# Shaping a minibinder against a DUF3263 protein

The target is a DUF3263 domain-containing protein from Actinomycetes, and the sequence shown may be a single domain of it. The binding site is largely helical, mixing charged and polar side chains with several leucines.

Target sequence: MIPADAWSAMEEEERPALTEREQQIIAFETKWWKHAGAKEQAIRDTFDLSSTRYYQLLNGLLDNPAALEHDPVLIGRLRRLRSARARTRRR

Starting minibinder, 67 residues: SFRDKVKAKFLKKVKEKDRDEGIAFFNEYMRNLAALGQLPESESDASIEAVVDAALGAFDLYLDYRQ

Computed backbone of the complex, before any changes:
Amino acid sequence: MIPADAWSAMEEEERPALTEREQQIIAFETKWWKHAGAKEQAIRDTFDLSSTRYYQLLNGLLDNPAALEHDPVLIGRLRRLRSARARTRRR
Amino acid sequence: SFRDKVKAKFLKKVKEKDRDEGIAFFNEYMRNLAALGQLPESESDASIEAVVDAALGAFDLYLDYRQ
Repeated sequence: MIPADAWSAMEEEERPALTEREQQIIAFETKWWKHAGAKEQAIRDTFDLSSTRYYQLLNGLLDNPAALEHDPVLIGRLRRLRSARARTRRR
Repeated sequence: SFRDKVKAKFLKKVKEKDRDEGIAFFNEYMRNLAALGQLPESESDASIEAVVDAALGAFDLYLDYRQ
């Protein structure tokens, strides 16, 4: 857990504040795609990332409190989606 | 090895129908961590679980759009 004063006083490094790339990813997630291939191509064109790397970054971003503050509706929805998928995996 | 332990646990939690895609995703996911120096410093059980959980979270988000 990051200490509270690290959040309020030191929002400089990768952890507390959103980078421009992270803000762009949040905005990108508001778009609708006709099919999976279109999103994959748009990810490559927009970010120069593979799908795997993109979702690796998105997953970490969902756990960042700064992301939730930035767009509570979107981040909340994606967190609930991730949780719902985790519940449907059987073990 | 650490990677083998993480992979085994990851695949145990992936549905059978998604297994082949999960293997491909996991292999690239771990390559990305290694290339970016983001592997955990410790190979403890806690580190294994953390990596498994993160990989599953990323894969779950990936699968949602892949439908």

All structures and binding effects described here come from computer prediction, with none measured at the bench.

Initially, the binder's second helix lies against target Thr52, Arg53 and Gln56, while its third helix reaches from target Lys39 across Tyr55 and Asn59 to Arg85 and Arg89. Each round makes two replacements in the incumbent, the best binder so far.

## The second and third helices

Round 1. What happens with Glu28 to Ser and Asn32 to Glu?

Prediction: The pair is tolerated, with no clear gain, so the incumbent stays. Ser28 keeps a hydrogen bond to target Thr52 but gives up the one to Ser50. Glu32 bonds to target Ser50 in place of Gln56, so the polar contacts may simply have been redistributed.

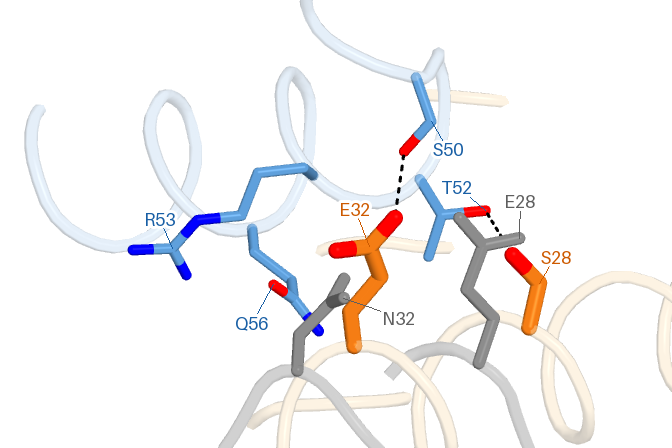
Glu28 to Ser and Asn32 to Glu, with old side chains in gray, new ones in orange, and target Ser50, Thr52, Arg53 and Gln56 in blue. The close-ups each come from a single predicted structure, whose polar contacts are dashed; a bond that most other predictions lack is treated as absent in the text.

Round 2. How do Lys13 to Asn and Tyr29 to Trp fare?

Prediction: The variant underperforms badly in silico and is dropped. Position 13 only grazes target Arg89, as before. The larger ring at 29 keeps target Gln56 and adds Thr52, while binder Tyr65 loses its hydrogen bond to target Glu40. These modest changes do not explain so large a setback.

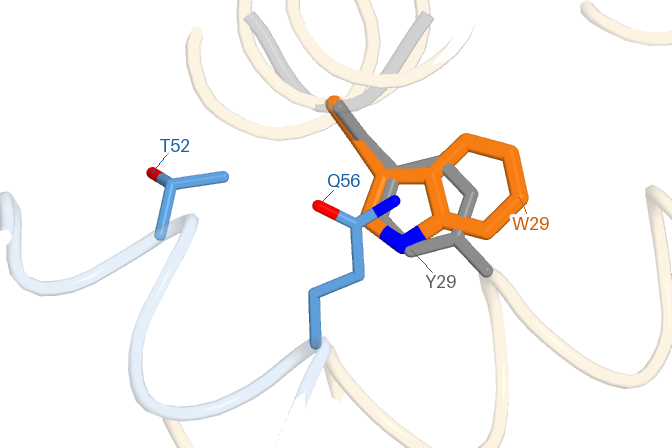
Tyr29 to Trp beside target Thr52 and Gln56.

Round 3. What follows from Leu56 to Met and Ala58 to Tyr?

Prediction: Binding is expected to diminish sharply, and neither replacement is kept. Met56 loses the leucine's contact with target Arg89. Where Ala58 rests on target Asn59, Tyr58 hydrogen bonds to target Glu29 and Lys39 in a different binding arrangement. Perhaps the ring cannot fit the alanine's space.

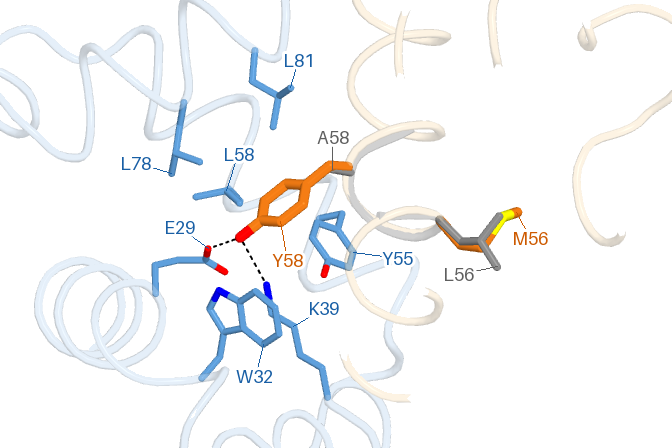
Ala58 to Tyr and Leu56 to Met, with the old binder overlaid on the new pose near target Glu29, Lys39 and Tyr55.

## The flanking loops and neighboring helices

Round 4. What is the effect of Lys13 to Gln and Lys15 to Leu?

Prediction: This design outperforms the incumbent in silico and takes its place. Gln13 turns a glancing contact with target Arg89 into a hydrogen bond, and position 15 moves from target Thr88 onto Arg89. Removing two positive charges near an arginine-rich stretch plausibly eases repulsion, although binder Asn32 and Tyr65 lose hydrogen bonds.

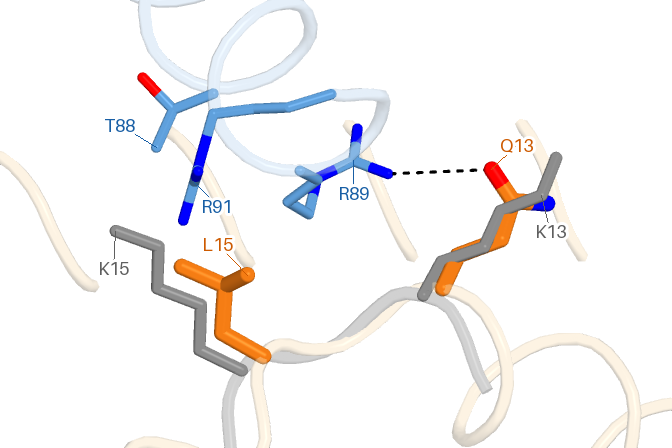
Lys13 to Gln and Lys15 to Leu near target Thr88, Arg89 and Arg91.

Round 5. How does the binder respond to Glu28 to Met and Asp64 to Leu?

Prediction: The changes look harmless in the model, but are not adopted. Met28 lies against target Thr52 as the glutamate does. Leu64 keeps target Leu81 and adds Arg85, while binder Ala58 leaves target Asn59. The extra hydrophobic surface brings no evident net benefit.

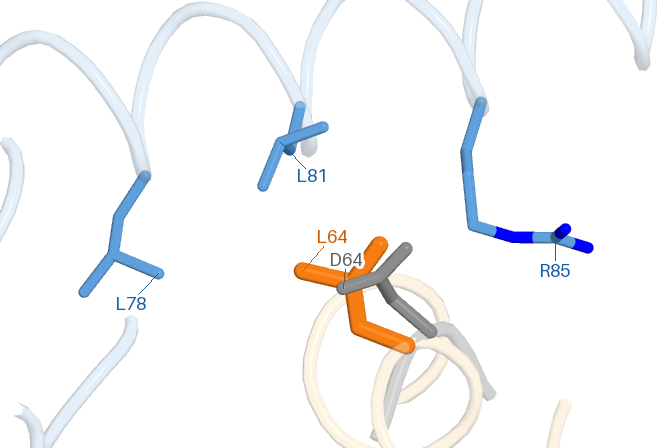
Asp64 to Leu with target Leu78, Leu81 and Arg85.

Round 6. What about Asn32 to Ser with Leu36 to Ser?

Prediction: The serines are tolerated, leaving the incumbent in place. Both shorter side chains withdraw from target Arg53, though Ser36 still brushes it. Ser32 forms a hydrogen bond to target Gln56, which may offset the lost packing.

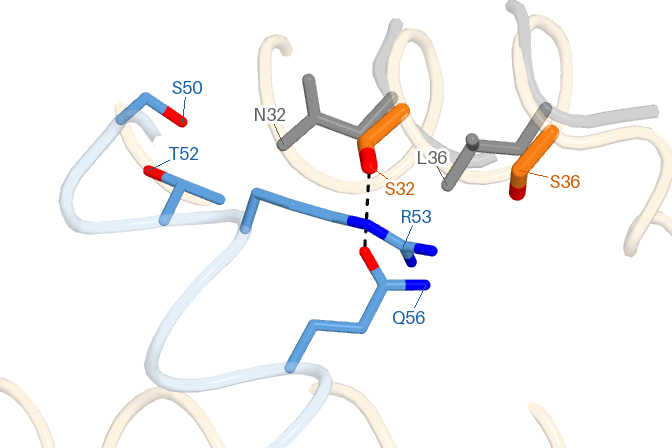
Asn32 to Ser and Leu36 to Ser near target Arg53 and Gln56.

Round 7. What comes of Leu36 to Asn and Gln38 to Glu?

Prediction: Together they are expected to boost binding, and both are carried forward. Asn36 preserves the contact with target Arg53. Loop position 38, previously just skimming target Gln56, now forms a salt bridge with that arginine, a likely contributor. Binder Asn32 also regains its bond to target Gln56, and binder Asp64 its salt bridge to target Arg85.

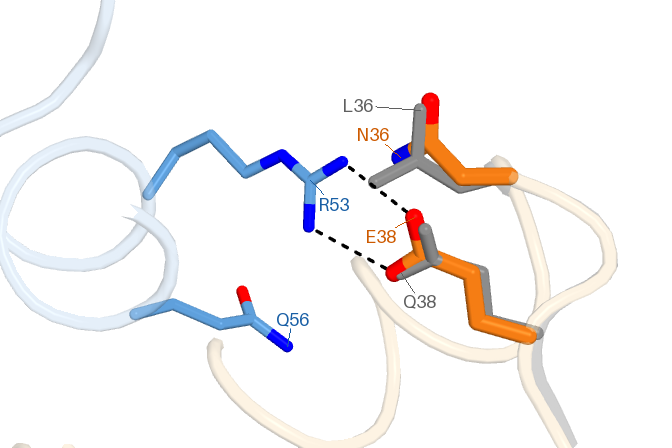
Leu36 to Asn and Gln38 to Glu beside target Arg53 and Gln56.

## Along the two helical faces

Round 8. What happens with Tyr62 to Glu and Tyr65 to Val?

Prediction: The pair is severely damaging in silico and is discarded. In the incumbent, both rings lie against target Tyr55, and Tyr65 also reaches target Ala36, Lys39 and Glu40. The variant cannot be placed reliably on the target. Losing both rings may remove too much packing, or the new side chains may be unsuitable.

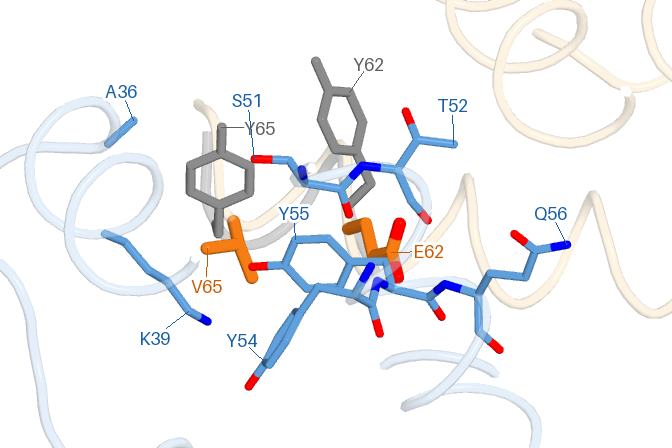
Tyr62 to Glu and Tyr65 to Val, overlaid on the earlier pose near target Ala36, Lys39, Ser51 and Tyr55.

Round 9. How do Phe25 to Thr and Asn36 to Asp fare?

Prediction: They greatly diminish modelled binding, so the incumbent stands. Phe25 covers target Thr52 and Asn36 meets target Arg53, but the variant finds no dependable placement. Since aspartate should suit a nearby arginine, the missing phenyl ring is the likelier cause, though it is not tested alone.

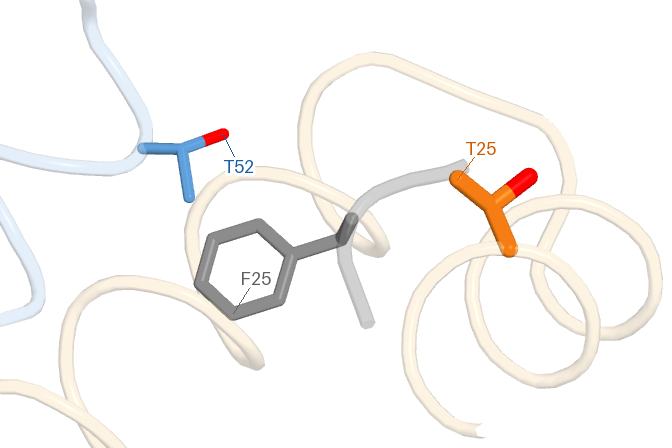
Phe25 to Thr, superimposed on the earlier pose beside target Thr52.

Round 10. What follows from Glu28 to Phe and Gly57 to Gln?

Prediction: The design underperforms by a wide margin in silico and is set aside. The binder shifts, taking position 28 from target Ser50 and Thr52 to Ala36. Gln57 meets target Tyr55, whereas the glycine sits lightly by target Asn59 and Arg82. Binder Asp64 loses its salt bridge. A side chain at 57 may obstruct the helix's close approach.

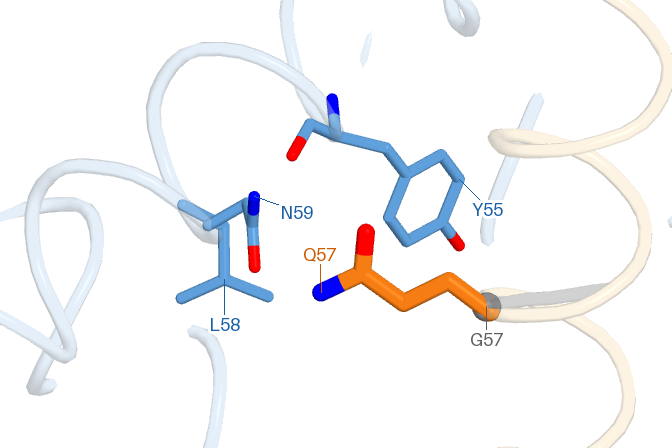
Gly57 to Gln, with the old binder overlaid on the new pose near target Tyr55, Leu58 and Asn59.

Round 11. What is the effect of Asp64 to Ala and Tyr65 to Asp?

Prediction: The combination is advantageous in the model and becomes the incumbent. Ala64 keeps target Leu81 but forfeits the salt bridge to Arg85. Asp65 trades the tyrosine's contacts with target Ala36 and Glu40 for a salt bridge to Lys39 and a hydrogen bond to Tyr55. Binder Arg66 now covers target Ala36, and binder Asp60 adds a backbone hydrogen bond to target Arg85. These gains apparently outweigh placing Asp65 near the like charge of target Glu29.

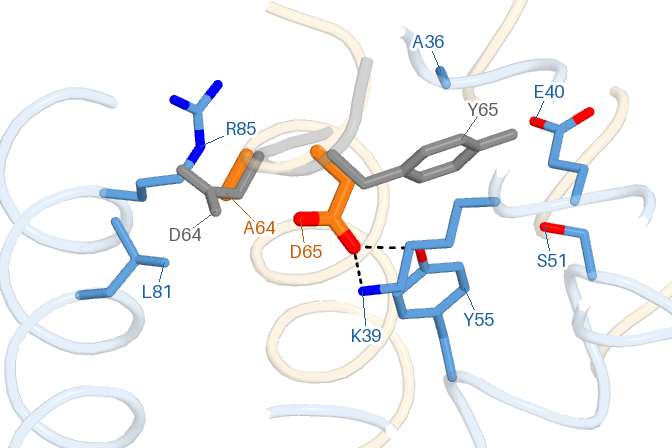
Asp64 to Ala and Tyr65 to Asp with target Lys39, Tyr55, Leu81 and Arg85.

Round 12. What about Glu28 to Ala with Arg66 to Glu?

Prediction: The pair is very harmful in silico and is rejected. In the incumbent, Glu28 touches target Thr52 and Arg66 forms a salt bridge with target Glu40. No convincing complex emerges for the variant. Position 28 accepts serine and methionine in other rounds, so suspicion falls on the charge reversal at 66, which would bring two acids together.

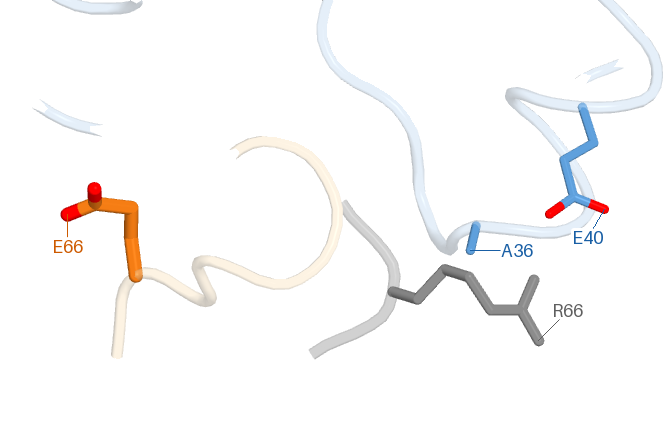
Arg66 to Glu, overlaid on the earlier pose beside target Ala36 and Glu40.

## The leucine patch

Round 13. What comes of Leu61 to Phe and Ala64 to Tyr?

Prediction: Computed binding diminishes steeply, and the incumbent remains. Leu61 nestles among target Leu58, Asn59 and Leu62, with Ala64 against target Leu81. With two aromatic rings in their place, the binder's position becomes uncertain, possibly through crowding.

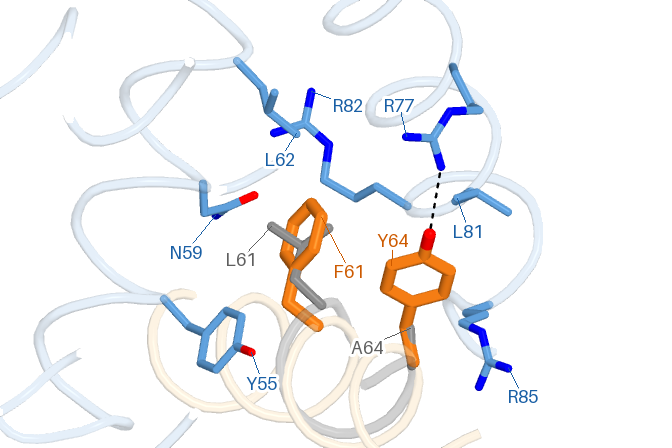
Leu61 to Phe and Ala64 to Tyr near target Asn59, Leu62 and Leu81.

Round 14. And Leu61 to Ala with Ala64 to Tyr?

Prediction: This variant also underperforms heavily in silico and is dropped. Again, no trustworthy arrangement replaces the incumbent's contacts with the target leucines. Tyr64 is common to both rounds and could account for both results. Alternatively, position 61 may need a side chain of leucine's size.

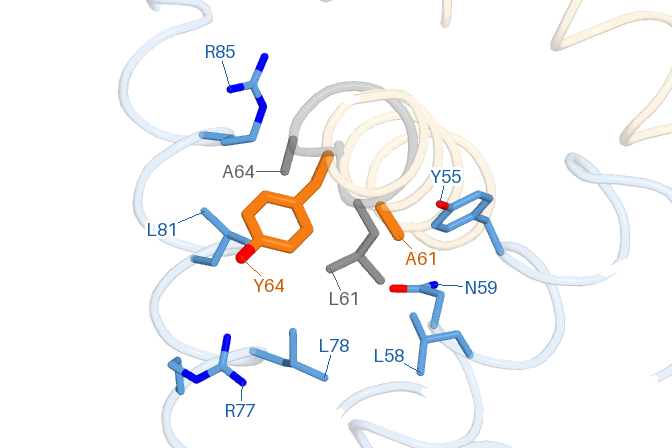
Leu61 to Ala and Ala64 to Tyr, superimposed on the earlier pose near target Leu58, Asn59 and Leu81.

## The polar rim

Round 15. How do Gln13 to Tyr and Asp65 to Gln fare?

Prediction: They are harmful in the model and are not retained. Tyr13 loses the glutamine's hydrogen bond to target Arg89. Gln65 offers target Lys39 a neutral hydrogen bond in place of a salt bridge, and no longer bonds to target Tyr55. Binder Arg66 and Gln67 lose polar links too, suggesting a cost spread over several contacts.

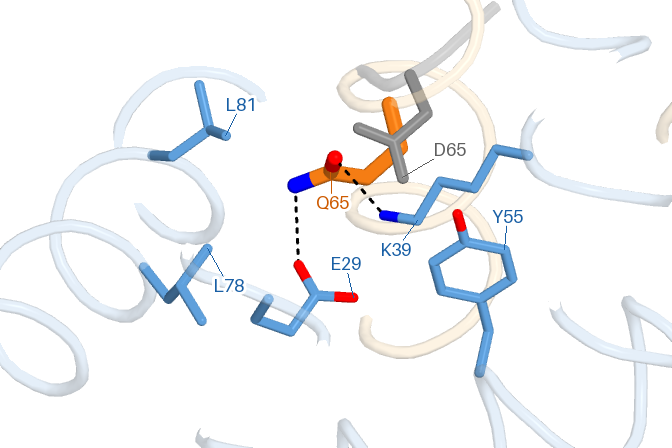
Asp65 to Gln with target Glu29, Lys39 and Tyr55.

Round 16. What happens with Leu15 to Lys and Tyr62 to Asn?

Prediction: Both are tolerated, without displacing the incumbent. Lys15 stays on target Arg89 and adds a hydrogen bond to the backbone of target Arg91. Asn62 still meets target Tyr55, so a ring at 62 seems dispensable in this setting.

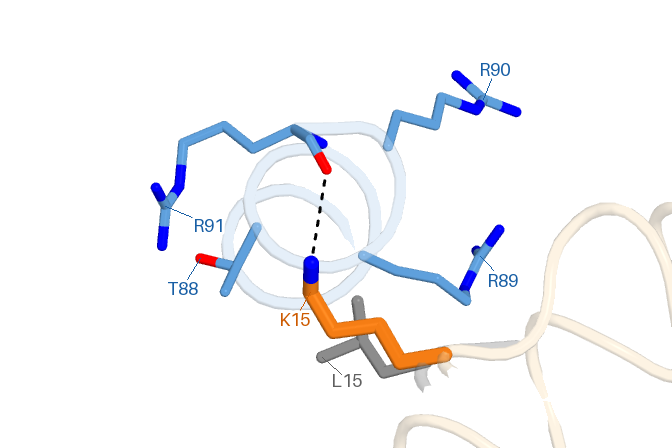
Leu15 to Lys beside target Thr88, Arg89, Arg90 and Arg91.

Round 17. What follows from Asn32 to Met and Leu63 to Ala?

Prediction: The pair is highly damaging in silico and is left behind. Met32 keeps neither the asparagine's packing against target Arg53 nor its hydrogen bond to Gln56, and binder Tyr29 and Asn36 lose contacts on the same patch. Position 63 hardly reaches target Arg85 either way, which points toward position 32, although an effect on the binder's own fold is possible.

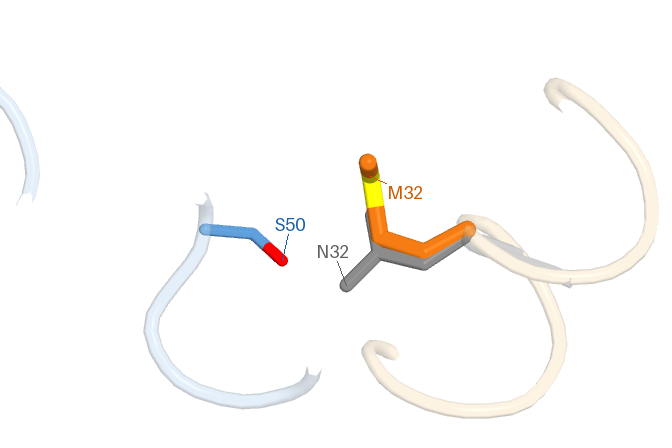
Asn32 to Met, with the old binder overlaid on the new pose and target Ser50 shown.

Round 18. What is the effect of Asp60 to Glu and Leu63 to Gln?

Prediction: Binding is expected to diminish, so the incumbent holds. Glu60 retains the salt bridge to target Arg89 but loses the backbone hydrogen bond to Arg85, while position 63 stays peripheral. Binder Gln13, Arg66 and Gln67 also lose contacts. The longer acid may disturb the spacing here, though Gln63 could contribute.

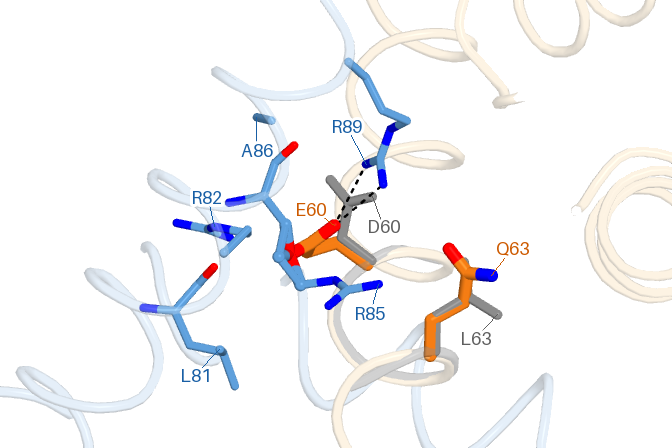
Asp60 to Glu and Leu63 to Gln near target Arg85 and Arg89.

## The whole interface

The best design comes from round 11 and far outperforms the starting binder in silico. It carries Lys13 to Gln, Lys15 to Leu, Leu36 to Asn, Gln38 to Glu, Asp64 to Ala and Tyr65 to Asp.

Final sequence: SFRDKVKAKFLKQVLEKDRDEGIAFFNEYMRNLAANGELPESESDASIEAVVDAALGAFDLYLADRQ

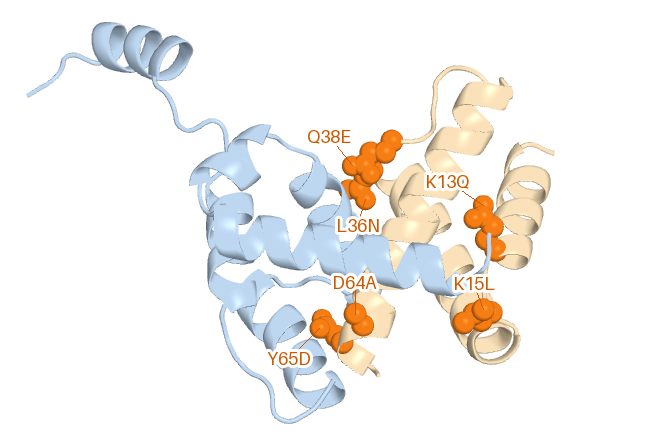
The final complex, with the target in pale blue, the binder in pale orange and side chains that differ from the start as orange spheres.

Because replacements come in pairs, preferences at single positions remain inferences. Above all, the predictions favor matching the target's charges: binder Glu38 with target Arg53, binder Asp60 with target Arg89, binder Asp65 with target Lys39, and binder Arg66 with target Glu40. They also favor hydrogen-bonding side chains at binder positions 13 and 32, such as glutamine and asparagine respectively.

For packing, the predictions favor keeping binder Phe25 and Tyr29 against target Thr52 and Gln56, binder Leu61 among the target leucines, and small residues at binder positions 57 and 58. Binder position 64 accepts alanine, aspartate or leucine, and positions 15, 28 and 62 allow some variety.

The changes to avoid, as far as the predictions can tell, are added bulk at binder positions 57 and 58, tyrosine at 64, methionine at 32, loss of the ring at 25, and an acid at 66.